# Side-chain choices for a minibinder against a Bacteroidales VRR-NUC domain-containing protein

This site on the VRR-NUC domain-containing protein from Bacteroidales asks a binder to cover a long, uneven surface of methionines, prolines and aromatic rings while accommodating the charged side chains scattered along it. The binder here is a 66-residue design with two helices joined by a loop. All structures and binding effects described are predicted by computation, and none is measured in a laboratory.

Target sequence: MKRDEDHIQETCVRWYRLVHRDKMITSFPAGYVFGGDATKRAILGKRMKDMGYMKGVPDLFIPHANRFYHGMFIEMKTPKGRLSPEQKESIRRLESENYKCTVCRSLDEFMKAVNEYMDAI

Starting binder: SRLEAVKRFARELLANAERFQAIVQEALDDMRRDPRGVTEQDIENTEDFLRRNRAAMADLRRILEQ

The predicted pose of the binder on its target:
Amino acid sequence: MKRDEDHIQETCVRWYRLVHRDKMITSFPAGYVFGGDATKRAILGKRMKDMGYMKGVPDLFIPHANRFYHGMFIEMKTPKGRLSPEQKESIRRLESENYKCTVCRSLDEFMKAVNEYMDAI
Amino acid sequence: SRLEAVKRFARELLANAERFQAIVQEALDDMRRDPRGVTEQDIENTEDFLRRNRAAMADLRRILEQ
């Protein structure tokens, strides 16, 4: 079964595409898929690290500048989900590069945050 | 410019996504070649990742074409 975060995210993206039809939104695969036995998983994990895997990238990216920011990143969480240390560091770095970063735990929060961002275009 | 800043970041994300695509594709090929300990769900999850990652790459390329 998909996680609750995946379901909330799919709903948010569907809303976004219906309402902001002329704007892009990019979804990044949240997890790295580890299949097979422990050996296969360990080999794959090492290759990801050796290639400079960027942990903690937010789930969604809106590549449209507004008056204040270059673009918007959104991290989707369940109501009780917590940010990992990697996610916190990634958000801090993106904010220092003048991106808007926000955490959304529901469709209502997502709609509010996105509409506020778009109003400042 | 703000567009050039977004494009610079999009290039980094695209390069990263291309590396992921290659590595995960090789993992999928290996699971199919040597299915010991590999479930049907493992293969399905891997194919889903590749599909989602290809979609992200396409979006990033569109950003770079602006």
């Amino acid at each position: 079964m998909k996680r609750d975060e995946d379901h909330i995210q799919e709903t948010c993206v569907r809303w976004y595409r219906l309402v902001h039809r002329d704007k892009m939104i990019t979804s990044f695969p949240a997890g790295y898929v580890f299949g097979g036995d422990a050996t296969k998983r360990a080999i794959l994990g090492k290759r990801m690290k050796d290639m400079g895997y960027m942990k903690g990238v937010p789930d969604l990216f809106i590549p449209h500048a507004n008056r204040f920011y270059h673009g918007m990143f959104i991290e989707m969480k369940t109501p009780k989900g917590r940010l990992s240390p990697e996610q916190k560091e990634s958000i801090r770095r993106l904010e220092s590069e003048n991106y808007k970063c926000t955490v959304c735990r529901s469709l209502d929060e997502f709609m509010k945050a996105v509409n506020e961002y778009m109003d400042a275009i | 410019s703000r567009l050039e800043a977004v494009k610079r970041f999009a290039r980094e994300l695209l390069a990263n996504a291309e590396r992921f695509q290659a590595i995960v594709q090789e993992a999928l090929d290996d699971m199919r070649r040597d299915p010991r300990g590999v479930t049907e769900q493992d293969i399905e999850n891997t194919e889903d990742f590749l599909r989602r990652n290809r979609a992200a790459m396409a979006d990033l390329r569109r950003i770079l074409e602006q």

Every swap is in the binder. Each variant is made from and compared with the parent sequence, meaning the best design up to that point.

1. The R2S variant is predicted to bind the target far more tightly than the starting binder. Arg2, at the beginning of the first helix, lies against target Ala65 and hydrogen-bonds to the backbone of target Arg67 and Tyr69. Ser2 instead touches and hydrogen-bonds to target His70. Nearby, binder Ala5 gains a backbone hydrogen bond to target Tyr99 and binder Val6 reaches target Phe61, although binder Phe9 leaves Tyr99. A short polar side chain may let this end of the helix settle closer. R2S is carried forward.

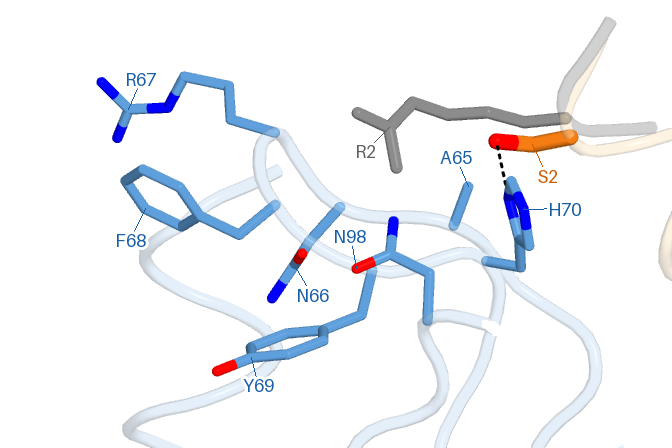
R2S, with the old side chain in gray, the new one in orange, and target residues including Ala65, Arg67, Tyr69 and His70 in blue. Dashes in these pictures mark polar contacts in a single prediction; the text goes by what most predictions agree on, which may be fewer bonds.

2. R62E is likely neutral for binding, as modelled against the parent sequence. Arginine and glutamate at this second-helix position both rest on target Met24, which suggests that the contact is indifferent to the sign of the charge. Arg62 stays.

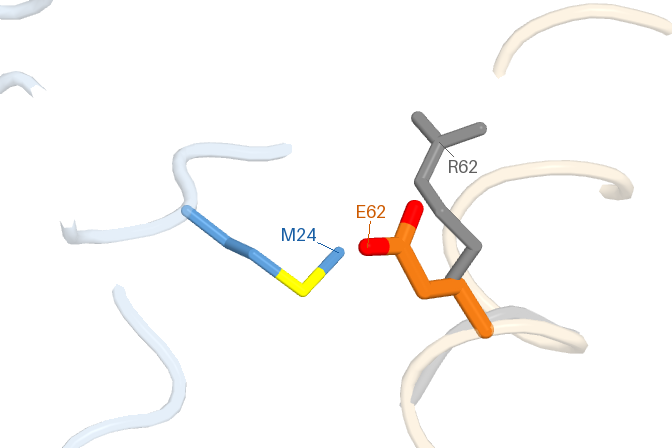
R62E beside target Met24.

3. In the modelled complex, the F9L variant binds more favorably than the parent sequence. Phe9 in the first helix sits among target Phe61, Phe73 and Leu94, whereas Leu9 meets Phe73 and Tyr99. Binder Ala56 gains contact with target Phe28, and binder Val6 loses target Phe61. Leucine remains hydrophobic and may fit this aromatic patch more easily than a rigid ring does. F9L joins the parent sequence.

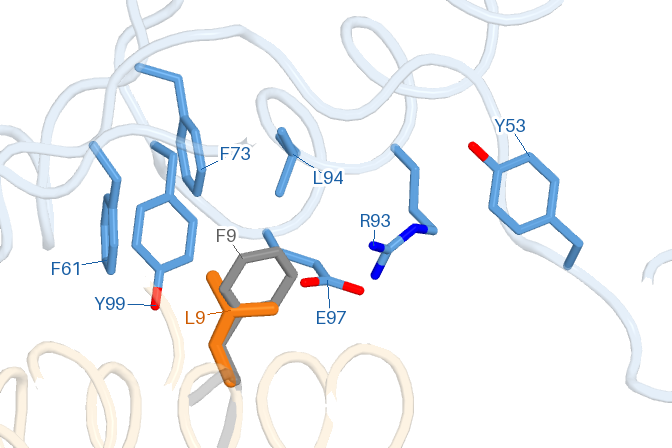
F9L among target Phe61, Phe73, Leu94 and Tyr99.

4. From what the model says, R19G likely has little effect on binding. Arg19 in the first helix leans on target Met51, which glycine only grazes, and binder Phe20 loses its contact with that methionine too. These contacts appear dispensable, and the parent sequence is unchanged.

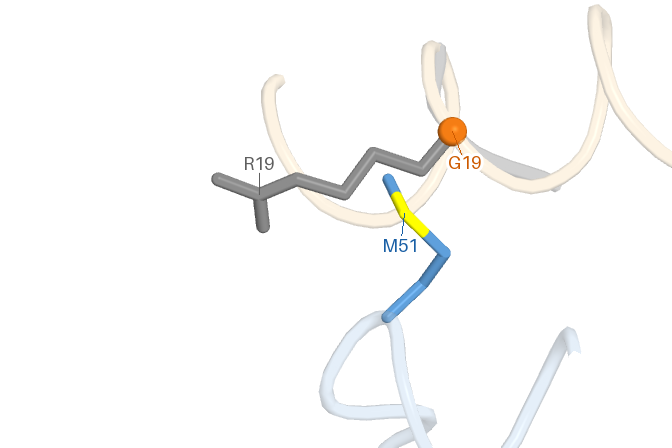
R19G beside target Met51.

5. The R19G/E65A variant is predicted to bind about as tightly as the parent sequence. Gly19 again gives up most of the contact with target Met51. Position 65, at the end of the second helix, has no lasting contact with the target as either glutamate or alanine. The pair is not adopted.

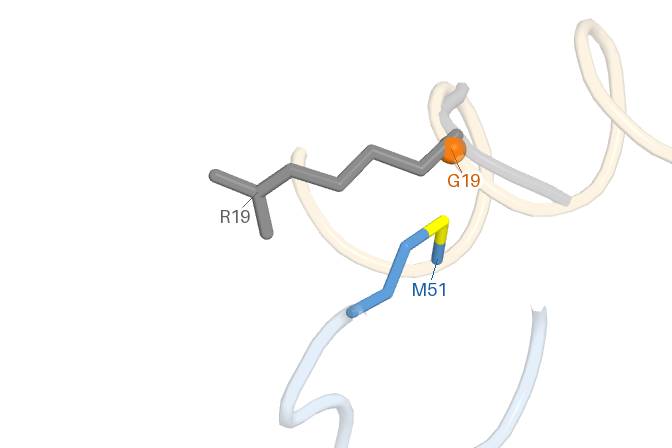
The R19G swap of R19G/E65A, with target Met51.

6. L9E/A27M is expected to be neutral relative to the parent sequence. Glu9 keeps the contacts with target Phe73 and Tyr99 and forms a salt bridge with target Arg93, but it also approaches the like charge of target Glu97. Farther along the first helix, Met27 keeps alanine's contact with target Leu44 and extends to Phe34. Binder Leu13 gains target Phe73, while binder Arg52 loses its salt bridge to target Asp6. Gains and costs may cancel, and neither swap is kept.

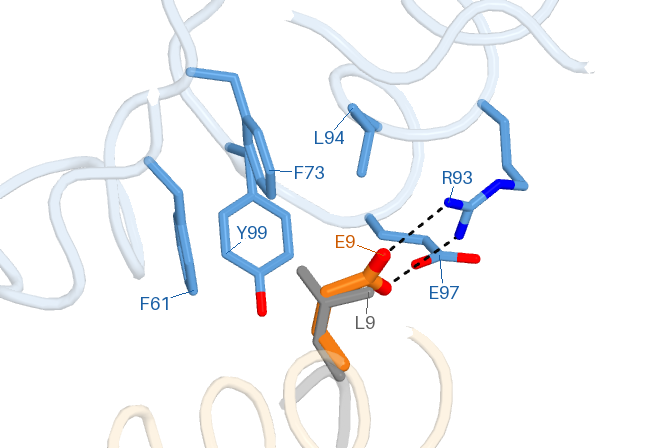
L9E among target Phe73, Arg93, Glu97 and Tyr99.

7. In the computed complex, M31G/L60I binds about as favorably as the parent sequence. Glycine removes the contact between Met31, late in the first helix, and target Gly35. In the second helix, Ile60 rests on target Phe28 as leucine does. Binder Arg52 and Ala56 lose their contacts with target Asp6 and Phe28, respectively. These losses bring no evident net cost, and the parent sequence stands.

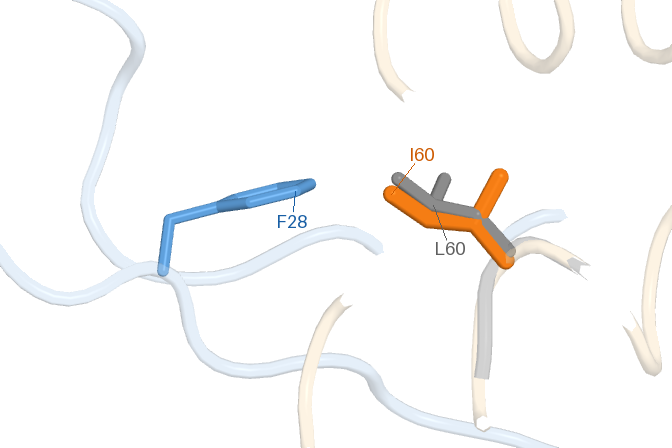
L60I beside target Phe28.

8. The model indicates that V6L/M31L likely leaves binding much the same. Val6 in the first helix touches target Pro63 and His70, while the longer Leu6 touches Phe61, Pro63 and Tyr99. Leu31 preserves methionine's contact with target Gly35. Binder Ile63 loses target Phe61, and the salt bridges from binder Asp30 and Arg52 to target Lys40 and Asp6 disappear. The hydrophobic contact seems mostly to be redistributed, and the pair is set aside.

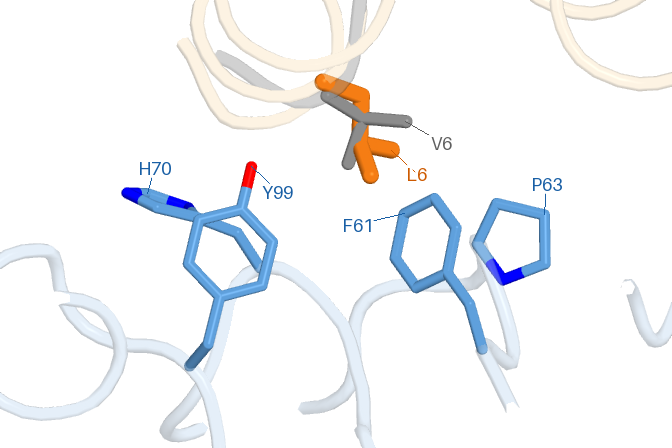
V6L among target Phe61, Pro63, His70 and Tyr99.

9. The R19G/F20A variant is predicted to bind more tightly than the parent sequence. Phe20, midway along the first helix, lies on target Met48 and Met51. Ala20 meets Met48 and Tyr53 instead, and Gly19 scarcely reaches Met51. Binder Asn16 now contacts target Tyr53 and hydrogen-bonds to the backbone of target Met54, and binder Val38 gains target Lys40. Since R19G alone is neutral, the gain points to F20A, at least alongside Gly19. Removing the ring may let the helix approach this target loop. Both swaps are carried forward.

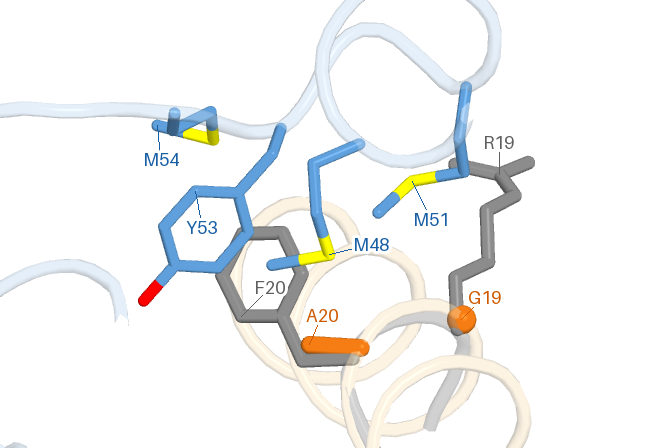
R19G/F20A with target Met48, Met51, Tyr53 and Met54.

10. D34L/R36D, in the binder's loop, is computed to be neutral for binding. Asp34 holds target Lys40 through a salt bridge and a backbone hydrogen bond, and Leu34 keeps neither. Arg36 skims target Asp37 and Lys40, and Asp36 skims only the lysine. Binder Asp30 and Val38 also release Lys40, binder Asn53 leaves target Pro29, and binder Phe49 gains target Tyr53. The links to Lys40 may be worth little overall. The parent sequence is retained.

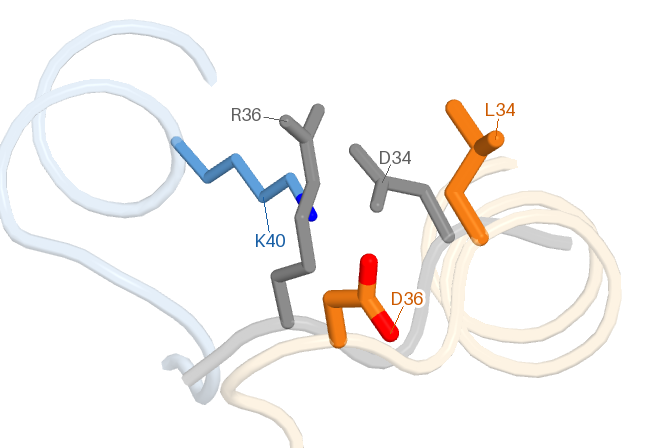
D34L/R36D beside target Lys40.

11. Modelled with the target, the R36V variant binds about as favorably as the parent sequence. Both side chains make only glancing contact with target Asp37 and Lys40, so removing this loop charge probably disturbs little. Arg36 stays.

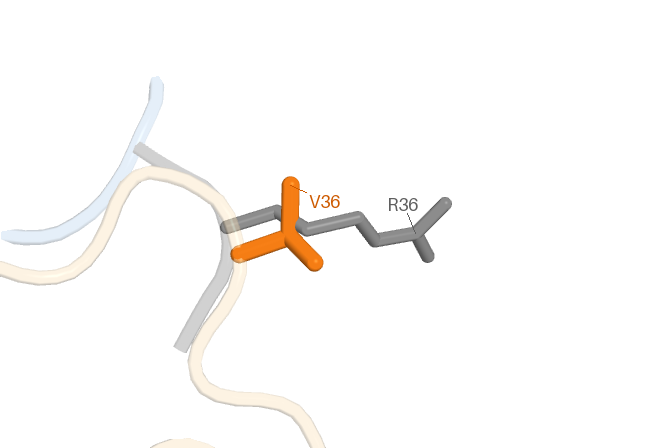
R36V, with no target residue near enough to be drawn.

12. According to the model, A22E/R36K likely has no appreciable effect on binding. Position 22 in the first helix makes no persistent target contact before or after the swap. Lys36, like arginine, stays at the fringe of target Asp37 and Lys40. Binder Phe49 picks up target Tyr53 without evident benefit, and neither swap is kept.

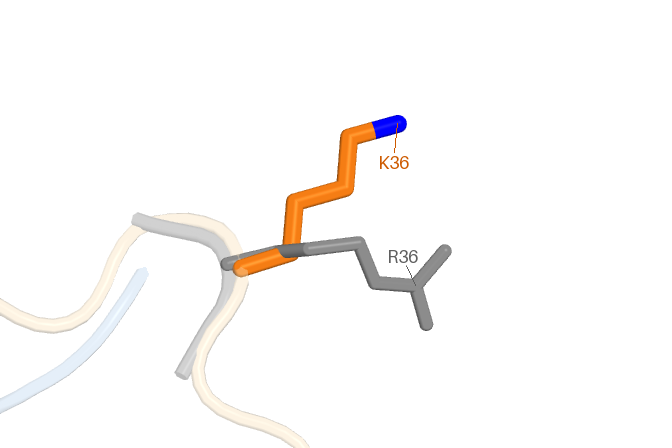
R36K, with no target residue close enough to appear.

13. The E12K variant is predicted to bind about as tightly as the parent sequence. Glu12 in the first helix lies against target Met54 and forms a salt bridge with target Arg93. Lysine keeps only the methionine contact. Tolerance of the reversed charge suggests that this bridge contributes little, as is common where water competes for both partners. Glu12 remains.

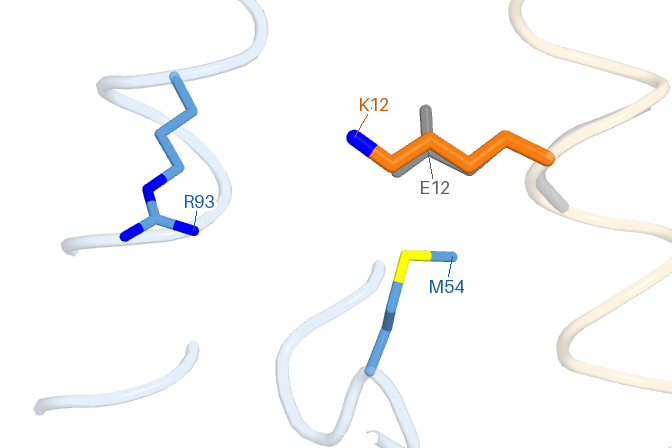
E12K with target Met54 and Arg93.

14. R62N is expected to be neutral relative to the parent sequence. The shorter asparagine hardly reaches target Met24, where arginine rests, and binder Phe49 gains target Tyr53. Together with R62E, this suggests that position 62 is permissive. The swap is not taken up.

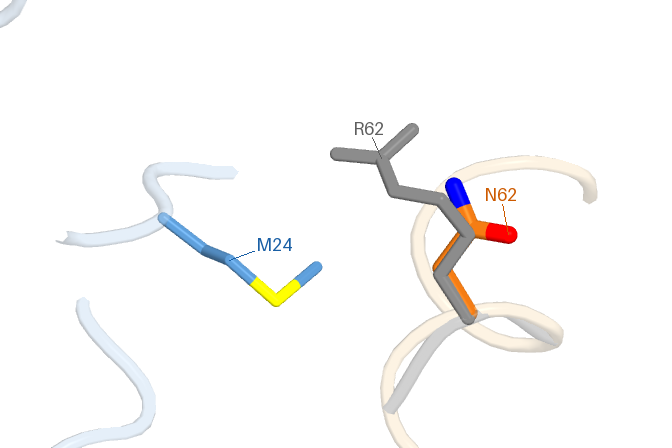
R62N beside target Met24.

15. In the modelled complex, D30L/D34A binds about as favorably as the parent sequence. Both aspartates lose their salt bridges to target Lys40. Leu30, near the end of the first helix, lies against the lysine instead, while Ala34 only brushes it and lacks the backbone hydrogen bond. Binder Ala27 gains target Phe34, and binder Val6 and Val38 lose target Pro63 and Lys40, respectively. Nonpolar contact may compensate, or the bridges may simply be weak. The parent sequence stands.

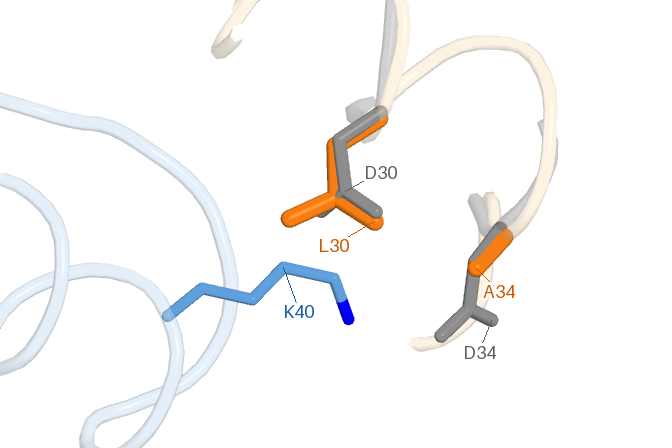
D30L/D34A beside target Lys40.

16. From what the model says, E26D/N53F likely diminishes binding. Asp26 in the first helix keeps glutamate's salt bridge to target Arg47 with a shorter reach. Phe53 in the second helix keeps asparagine's contact with target Pro29 and adds target Tyr53. Binder Phe49 gains target Ala30, and binder Asp59 gains target Met24 and a hydrogen bond to Thr26. However, binder Glu12 and Leu13 both leave target Met54, and binder Arg52 loses its bridge to target Asp6. The new ring may shift how the helices sit, but neither swap is tested alone, so the cause is uncertain. Both are dropped.

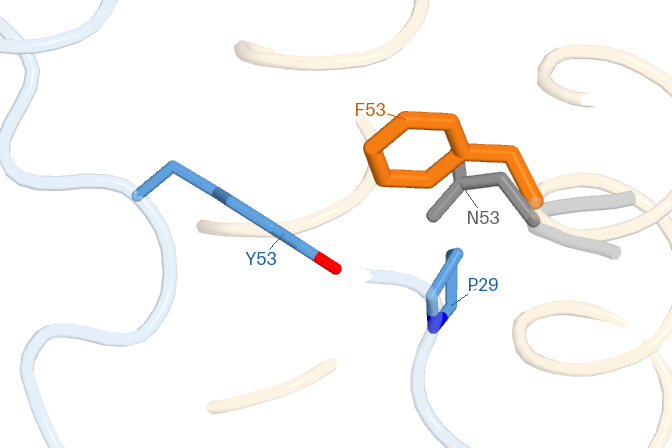
N53F with target Pro29 and Tyr53.

17. The E12A variant is predicted to bind about as tightly as the parent sequence. Alanine gives up the salt bridge to target Arg93 and most of the contact with target Met54, while binder Phe49 gains target Tyr53. As with E12K, the glutamate appears dispensable, but the swap offers no gain and is not kept.

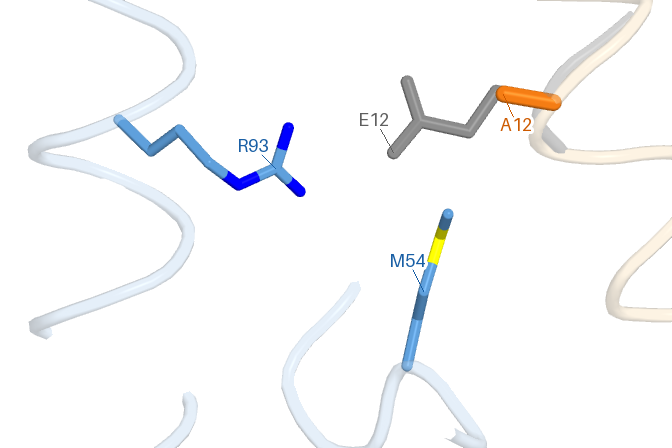
E12A with target Met54 and Arg93.

The best design overall is variant 9, which carries R2S/F9L/R19G/F20A. It is predicted to bind far better than the starting binder, and its interface is modelled with confidence.

Final binder: SSLEAVKRLARELLANAEGAQAIVQEALDDMRRDPRGVTEQDIENTEDFLRRNRAAMADLRRILEQ

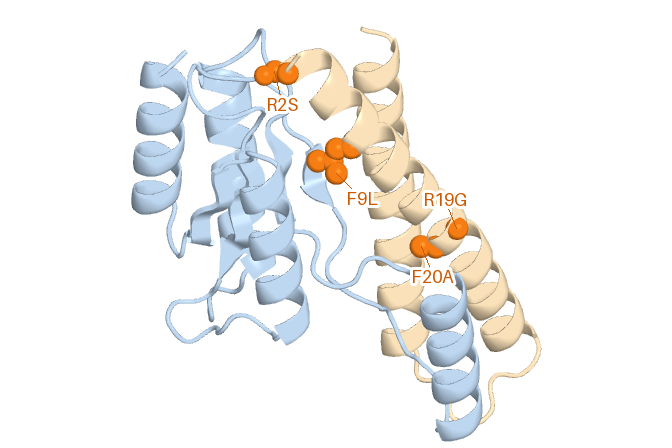
The whole final complex, with the target in pale blue, the binder in pale orange, and the side chains that differ from the start as orange spheres.

For this target, the predictions favor modestly sized side chains at three places on the binder's first helix. Serine at position 2, hydrogen-bonded to target His70, gives the largest advantage. Leucine at 9 suits the patch formed by target Phe73, Leu94 and Tyr99. Alanine at 20, modelled alongside Gly19, fits against target Met48 and Tyr53, with binder Asn16 reaching the backbone of target Met54.

Hydrophobic side chains supply much of the remaining modelled interface. Binder Leu13, Ala56 and Leu60 cover target Phe28, binder Ile23 and Val24 cover target Met48, binder Phe49 meets target Pro29, and binder Val6 and Ile63 meet target Pro63. Most of these are never varied, so their importance is inferred from structure alone.

The charges at binder positions 12, 30, 34, 36 and 62 can be replaced with little predicted effect in the combinations tried, even at the cost of salt bridges to target Lys40 or Arg93. The predictions disfavor arginine at 2, phenylalanine at 9 and probably at 20, and the combination of Asp26 with Phe53.